# Nanobody designs against a bacterial phage protein

The target is a phage protein from bacteria.

Target sequence: MLDPRECILYSGGAAGTETCFGATAEAYGLQEVNYSFEGHQVERMRGVRVLTSEELALKDVSLTYVSRLMNRQYTRAPLFRKVLQSICWQVSSGHEVFVVGEVMEDGTVKGGTGWGAEFAKICNKPLFVFDQVKNGWFRWEQDAWLPEAAPRITHRHFTATGTRFIEDSGKAAIEALFARSFSR

Starting nanobody, numbered sequentially along the chain: QVQLVESGGGLVQAGGSLRLSCTASGYTFRIVETAWYRQAPGKERELVAAISSSGITMYADSVKGRFTISRDNTKNTVSLQMDSLKPEDTAVYYCNALSLEDDDLDYEEFWGQGTQVTVSS

Here is the predicted structure of the unmutated complex.
Amino acid sequence: MLDPRECILYSGGAAGTETCFGATAEAYGLQEVNYSFEGHQVERMRGVRVLTSEELALKDVSLTYVSRLMNRQYTRAPLFRKVLQSICWQVSSGHEVFVVGEVMEDGTVKGGTGWGAEFAKICNKPLFVFDQVKNGWFRWEQDAWLPEAAPRITHRHFTATGTRFIEDSGKAAIEALFARSFSR
Amino acid sequence: QVQLVESGGGLVQAGGSLRLSCTASGYTFRIVETAWYRQAPGKERELVAAISSSGITMYADSVKGRFTISRDNTKNTVSLQMDSLKPEDTAVYYCNALSLEDDDLDYEEFWGQGTQVTVSS
Repeated sequence: MLDPRECILYSGGAAGTETCFGATAEAYGLQEVNYSFEGHQVERMRGVRVLTSEELALKDVSLTYVSRLMNRQYTRAPLFRKVLQSICWQVSSGHEVFVVGEVMEDGTVKGGTGWGAEFAKICNKPLFVFDQVKNGWFRWEQDAWLPEAAPRITHRHFTATGTRFIEDSGKAAIEALFARSFSR
Repeated sequence: QVQLVESGGGLVQAGGSLRLSCTASGYTFRIVETAWYRQAPGKERELVAAISSSGITMYADSVKGRFTISRDNTKNTVSLQMDSLKPEDTAVYYCNALSLEDDDLDYEEFWGQGTQVTVSS
């Protein structure tokens, strides 16, 4: 059983999933790192680390590769690129990745959240998605999403990201995840 | 869905100024970034300046201090004030808008048809 005081949640402080994870982590006494950049509006300020443009740009090669795998265009919009780059920083920092979103028929996660999930696959990190439409957890293994009844946080450093449109089922899944992982 | 119309291009002597405007119409509530790009003959399209819906700006190094991007939310207009123009600034200037679909970082880009800027020696 991990000591929550020795754990770090890496996220981005965005509305929805990331704020829910952050608030839950704070209630259990975990540390947070929330990657951001100058001028970016985030909901959650605890543990904010402001990335420089040079640091953000280190993820361009990774995002170009991810875009080809997802068959999604890596936008040329430079300010929005910073949002995607910061998501890759979140995933790079954690040893496990938890996501709330929706798994698509092609195996990617819906929306911009899919960039982080796909990057986690490339990094060969343990990856779990709570699918709010299917109302259940899935684990990425051997190029497939397998049902997962009750995932646990097993690494001191872990990443959480996901949809801005978190539902009550997603919030409950996050709360249950922490309750299973950290005895209170 | 979103249509972009550029205006303000033309011929100007080196050292002069022009102001480009990009007006968006259609479903504009979800536009989160608007940018100006330019393309000279035989070259790739390159970023000039960008502005977010919250007013954050970015500039290419080649135009910093000479160009200013701004937005007027009430008119759905983004402007590029171009001062101290050089012959190297000669290009077709394109407006680009990034629109979020379904508010979950799933996006679509829209382009204007371009406006010519010519800077003579």

Every structure and outcome here comes from a model's predictions, and no binding was measured.

## CDR1 and the target's Ala77–Phe80 stretch

Phe29Ser leaves the nanobody about as likely to bind, by the model. Neither side chain at this CDR1 position holds a steady contact with the target, so the aromatic ring appears to add little to recognition. The binder's Glu33 stops touching target Pro78, at no evident cost. The starting design remains the parent sequence.

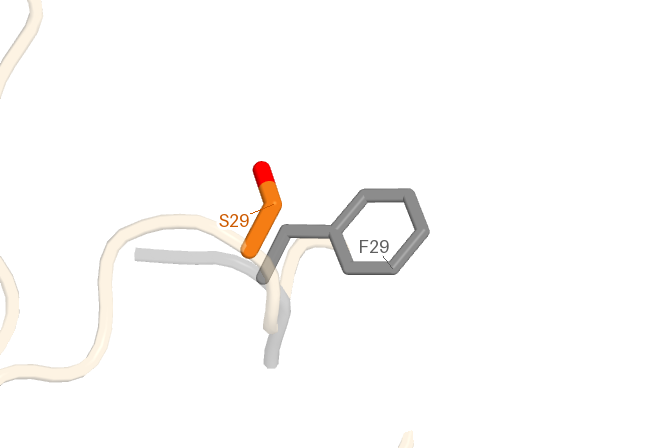
Phe29Ser, with no target residue near enough to draw; in the close-ups, old side chains are gray, new ones orange and target residues blue. Only one of the repeated predictions is pictured each time, with dashes for its possible hydrogen bonds; a bond that most other predictions lack is treated as absent in the text.

Arg30Gly/Leu98Phe also makes no real difference to predicted binding. Position 30 has no stable contact as either arginine or glycine. In CDR3, Leu98 lies against target Ala77 and Phe80, whereas the phenylalanine lies against Arg76 and Ala77. The binding pose shifts and the binder's Glu33 again leaves Pro78, so contacts are rearranged without a net gain. Neither change is kept.

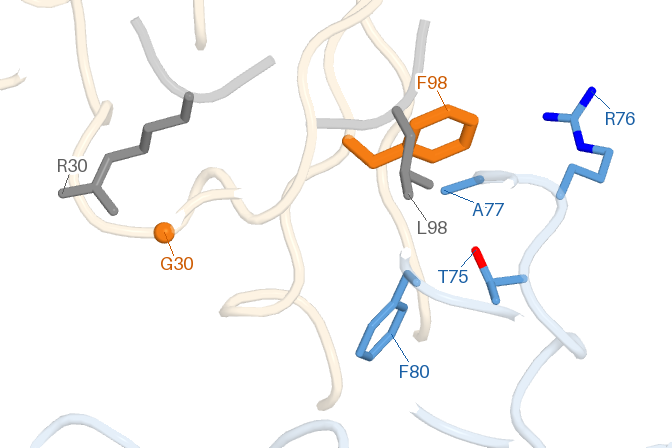
Leu98Phe and Arg30Gly, with target Thr75, Arg76, Ala77 and Phe80.

With Glu33Leu/Asp106Tyr, the model finds binding less likely. In the parent sequence, Glu33 rests against target Ala77, Pro78 and Leu79 and hydrogen-bonds to the backbone of Leu79 and Phe80, which a leucine side chain cannot do. The binder's Asp106 has no steady partner. Glu33 is therefore the more obvious suspect, but the model cannot place this design with confidence, and the pair does not separate the two effects.

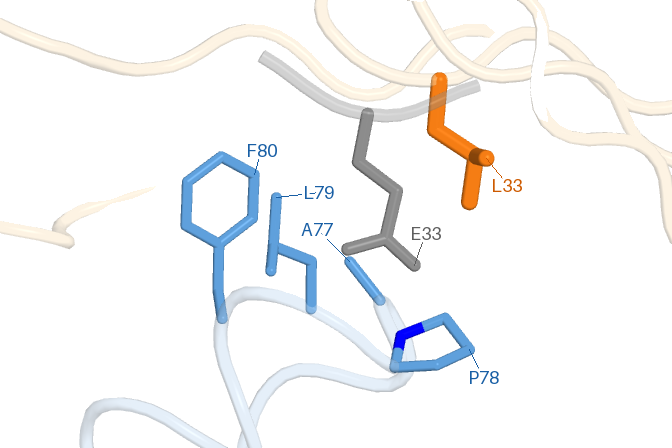
Glu33Leu, with target Ala77, Pro78, Leu79 and Phe80.

## Contacts along the target's Gln73–Phe80 segment and the nearby loops

Ser54Phe/Tyr107Ser is less likely to bind, by the model, and yields no reliable complex. Ser54 in CDR2 only grazes target Gln41. Tyr107 in CDR3 does more, hydrogen-bonding to the backbone of target Gln73 and Thr75 while leaning on Thr75 and Phe80. Serine keeps a hydroxyl but lacks the ring and its reach. Losing that ring could explain the result, as could added bulk at position 54.

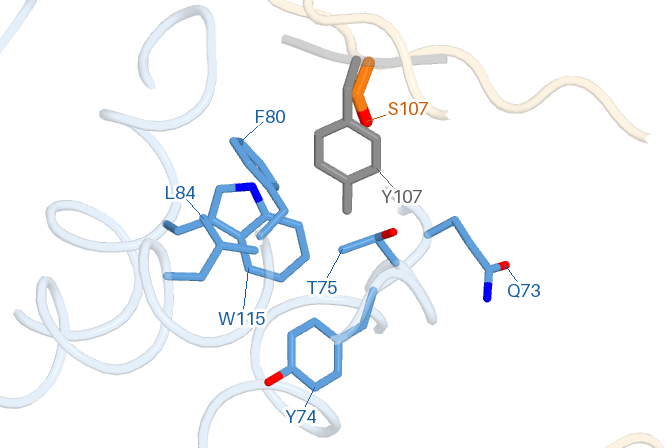
Tyr107Ser laid onto the earlier pose, with target Gln73, Tyr74, Thr75, Phe80, Leu84 and Trp115.

Glu33Val, on its own, lowers the predicted likelihood of binding. The model again settles on no convincing pose, and this time the loss belongs to position 33. Although the neighbouring target side chains are hydrophobic, neither design with a hydrophobic residue here holds up. The likely reason is that Ala77–Phe80 begins a helix, where backbone NH groups lack partners and a carboxylate can cap them.

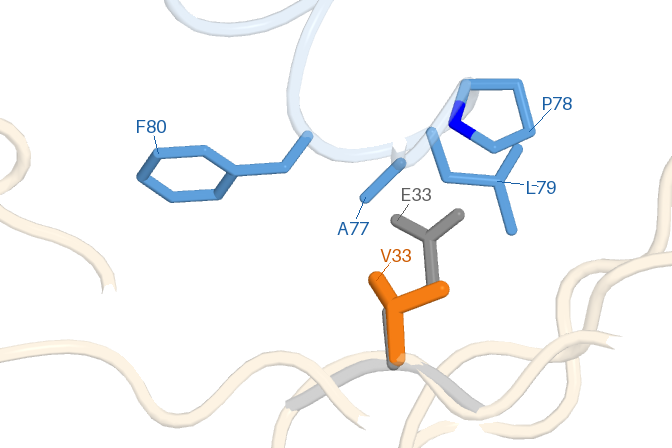
Glu33Val laid onto the earlier pose, with target Ala77, Pro78, Leu79 and Phe80.

Asp103Glu makes binding less likely in the prediction and leaves the pose uncertain. This CDR3 aspartate has no steady target contact, and glutamate keeps its charge while adding only a methylene. The contacts do not explain the loss. The starting design is still the parent sequence.

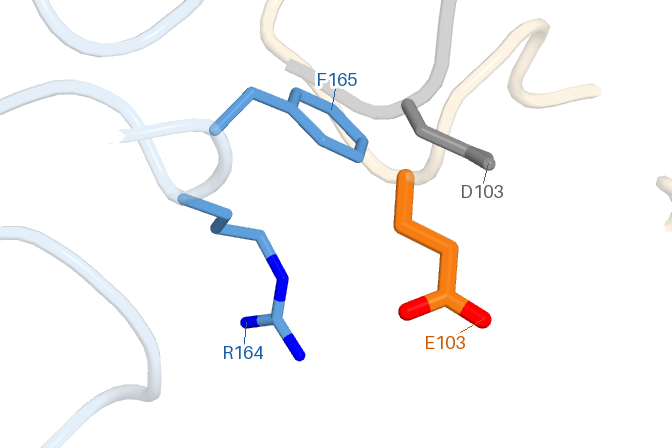
Asp103Glu laid onto the earlier pose, with target Arg164 and Phe165.

## CDR2 and the target's Glu38–Gln41 loop

Arg30Gly/Ile56Asp is far more likely to bind, by the model. Position 30 still makes no lasting contact. Ile56 merely sits against target Gly39, but Asp56 hydrogen-bonds to His40 and to the backbone of Gln41, and nestles against His40 and Leu79. Nearby, the binder's Thr57 gains a backbone-to-backbone hydrogen bond with target Gly39, and its framework Lys64 forms a salt bridge with target Glu38.

A short, polar side chain seems to suit this loop's exposed backbone, letting CDR2 settle alongside it. The contacts point to Asp56, though this design alone cannot exclude a contribution from Gly30. Both changes pass into the new parent sequence.

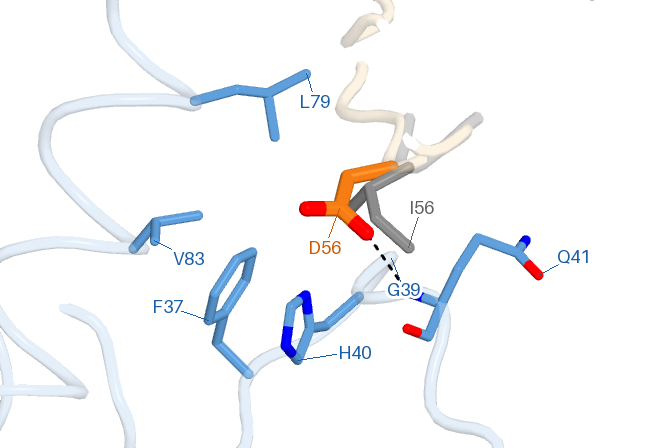
Ile56Asp, with the old binder laid onto the new pose and target Phe37, Gly39, His40, Gln41, Leu79 and Val83 drawn.

## The base of CDR3 and the target's Thr75–Ala77

Leu98Glu raises the predicted likelihood of binding. The glutamate gives up leucine's contact with target Phe80, stays against Ala77, and hydrogen-bonds to Thr75 and the Ala77 backbone. Further along CDR3, Asp104 picks up a hydrogen bond to the backbone of target Gly111. The gain plausibly comes from engaging polar groups that leucine leaves unused. Glu98 joins the parent sequence.

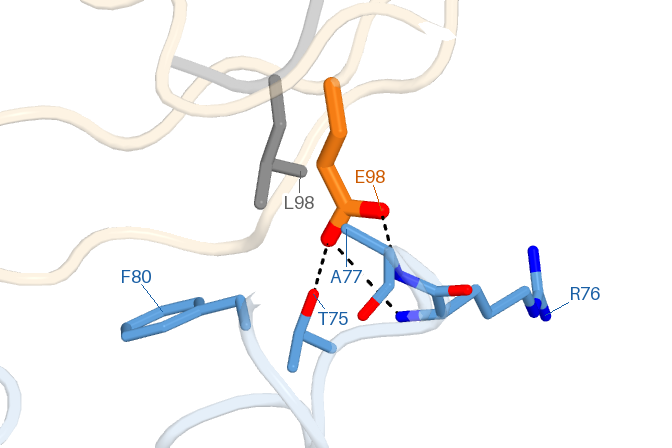
Leu98Glu, with target Thr75, Arg76, Ala77 and Phe80.

Glu98Phe is more likely to bind than that new parent sequence, by the model. The glutamate's hydrogen bonds disappear, and the ring lies against target Arg76 and Ala77. Those bonds are evidently dispensable, and a broad, flat side chain may cover this surface better.

Phe98 brought no gain when paired with Gly30 earlier, so its value seems to depend on context. That earlier design differs from this one only in having isoleucine at position 56, which also singles out Asp56 as important. Phe98 is carried forward with Gly30 and Asp56.

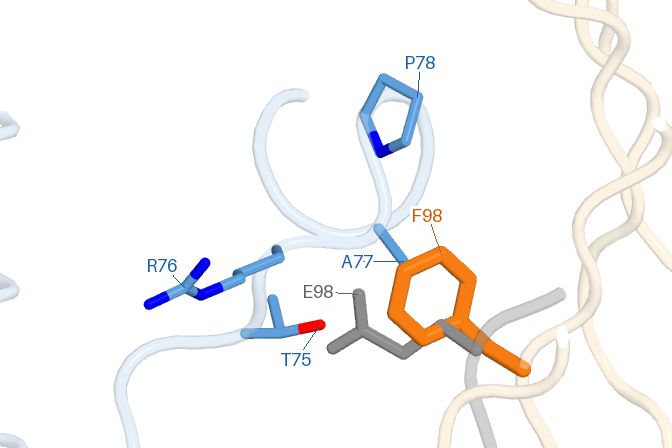
Glu98Phe, with target Thr75, Arg76, Ala77 and Pro78.

Ser99Thr leaves the modelled chance of binding essentially unchanged. Despite sitting next to Phe98, neither residue engages the target steadily, so the added methyl group has nothing obvious to contribute. Ser99 stays.

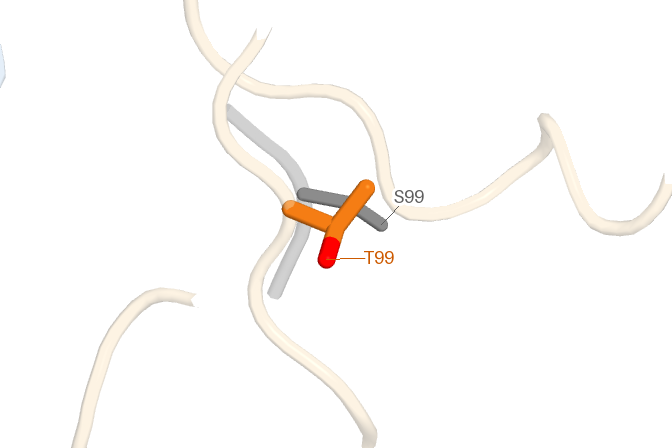
Ser99Thr, with no target residue close enough to be drawn.

## CDR2 between the target's His40 and Leu79

Asp56Ala is less likely to bind, according to the model. In the current parent sequence, Asp56 touches target His40 and Leu79 and hydrogen-bonds to the Gln41 backbone. Alanine retains only the Leu79 contact. Being small is apparently not enough, and the carboxylate's hold on the loop seems to matter.

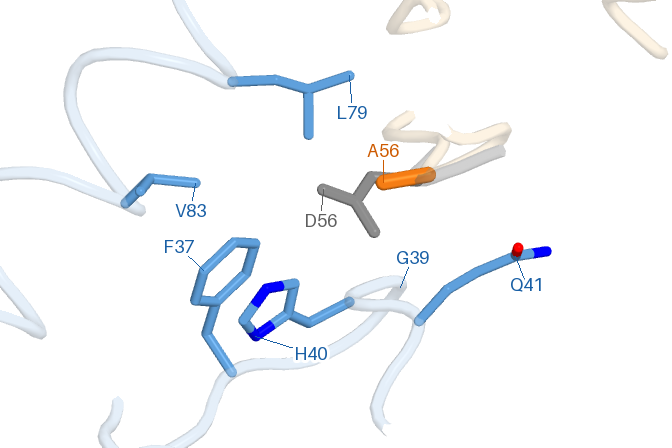
Asp56Ala, with target Phe37, Gly39, His40, Gln41, Leu79 and Val83.

For Asp56Arg/Phe98Ser, binding becomes far less likely in the model, which finds no dependable arrangement of the two proteins. Arginine replaces the short hydrogen-bond acceptor at the target's His40 and Gln41 with a long, positively charged donor. Serine removes the ring that covers target Arg76 and Ala77. Either could be damaging, and their shares cannot be separated.

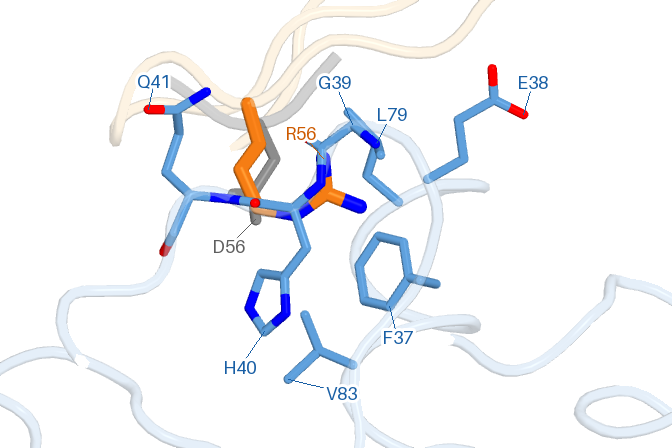
Asp56Arg laid onto the earlier pose, with target Phe37, Glu38, Gly39, His40, Gln41, Leu79 and Val83.

Ile51Pro sharply reduces the predicted likelihood of binding and also leaves no trustworthy pose. Ile51 only brushes target Leu79, too little contact to explain such a loss. This position normally helps form the strand leading into CDR2. Proline lacks a backbone NH and restricts the chain's geometry, so it may distort the support for Asp56 and Thr57.

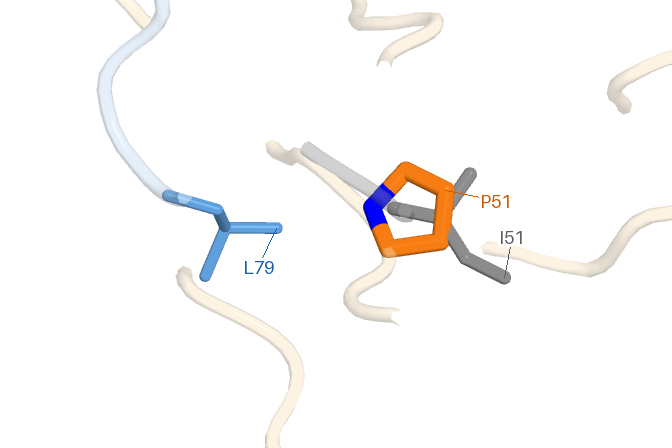
Ile51Pro laid onto the earlier pose, with target Leu79.

## The interface rim and the CDR2 contacts

Met58Leu/Glu108Arg is about as likely to bind as the parent sequence, by the model. Met58 spans target Pro78, Leu79 and Lys82, and leucine keeps Leu79 and Lys82 while losing Pro78. Position 108 has no steady contact with either charge. The binder's Ser54 gains a hydrogen bond to target Arg164, without any overall benefit. The pair appears tolerated but is not retained.

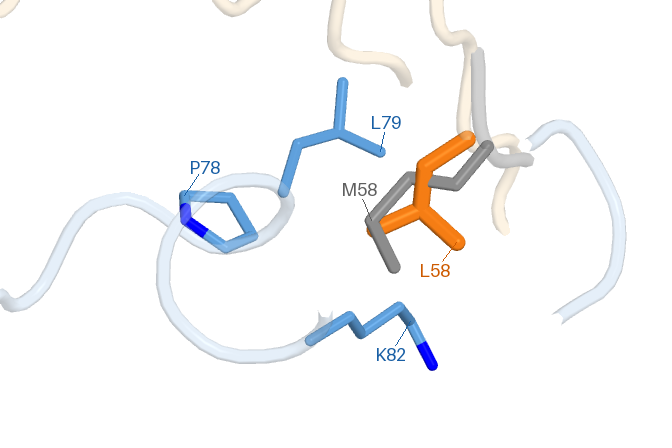
Met58Leu, with target Pro78, Leu79 and Lys82.

Asp106Trp has little effect on the predicted chance of binding. The binder's Asp106 now just skims target Arg72 and Gln73. Tryptophan rests against Gln73, and the binder's Tyr107 gains a hydrogen bond with that residue involving the backbone. Extra contact at this edge seems to be worth little, and the parent sequence stands.

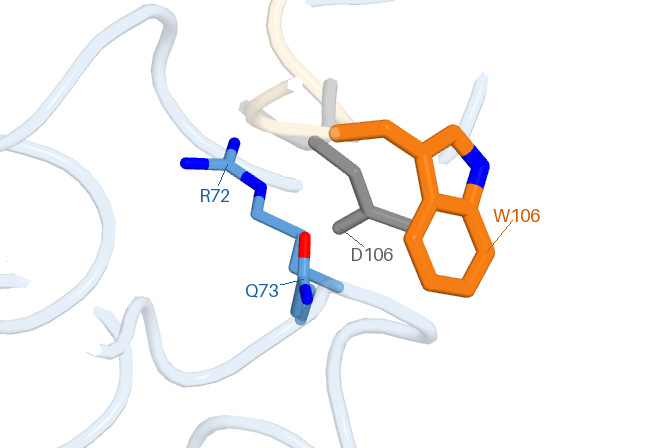
Asp106Trp, with target Arg72 and Gln73.

Asp56Leu is far less likely to bind, by the model. Leucine still touches target His40 but loses the Leu79 contact and the hydrogen bond to the Gln41 backbone. The backbone pairing of the binder's Thr57 with target Gly39 goes too. Leucine resembles aspartate in shape, so polarity is probably what counts. Its greasy bulk may also keep the backbones apart, which would fit its faring worse than alanine and the absence of that pairing with the original isoleucine.

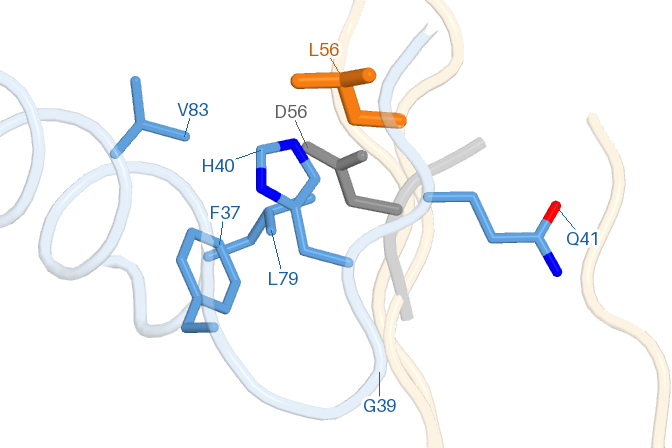
Asp56Leu, with target Phe37, Gly39, His40, Gln41, Leu79 and Val83.

## What the predictions favor

The best design overall is Arg30Gly/Ile56Asp/Leu98Phe, which the model places confidently and finds far more likely to bind than the starting nanobody.

Final sequence: QVQLVESGGGLVQAGGSLRLSCTASGYTFGIVETAWYRQAPGKERELVAAISSSGDTMYADSVKGRFTISRDNTKNTVSLQMDSLKPEDTAVYYCNAFSLEDDDLDYEEFWGQGTQVTVSS

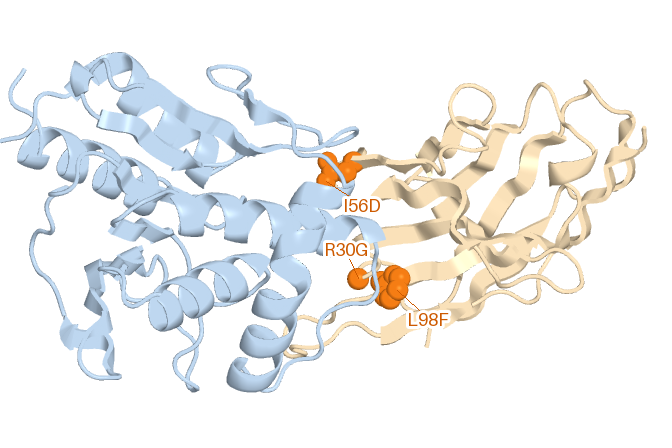
The final complex, with the target in pale blue, the binder in pale orange and the side chains that differ from the start as orange spheres.

The predictions favor acidic side chains that meet exposed target backbone. The binder's Glu33 bonds to the backbone of Leu79 and Phe80, while its Asp56 bonds to that of Gln41. The hold on the target's Glu38–Gln41 loop extends through the binder's Thr57, paired with Gly39, and Lys64, paired with Glu38.

Around these polar anchors, the model favors nonpolar cover. The binder's Leu47, Ala50 and Met58 lie over target Pro78, Leu79 and Lys82, with Tyr107 on Phe80 and Leu105 on Arg72. With Asp56 in place, position 98 does best as phenylalanine against target Arg76 and Ala77, followed by glutamate and then leucine.

The changes to avoid in the binder, on these predictions, are hydrophobic replacements at 33 or 56, proline at 51 and, for unclear reasons, glutamate at 103. Removing Tyr107 or putting arginine at 56 also warrants caution, though each was tested only alongside another change. Positions 29, 99, 106 and 108 appear to allow some variation but show no predicted gain, and Gly30 has no demonstrated benefit of its own.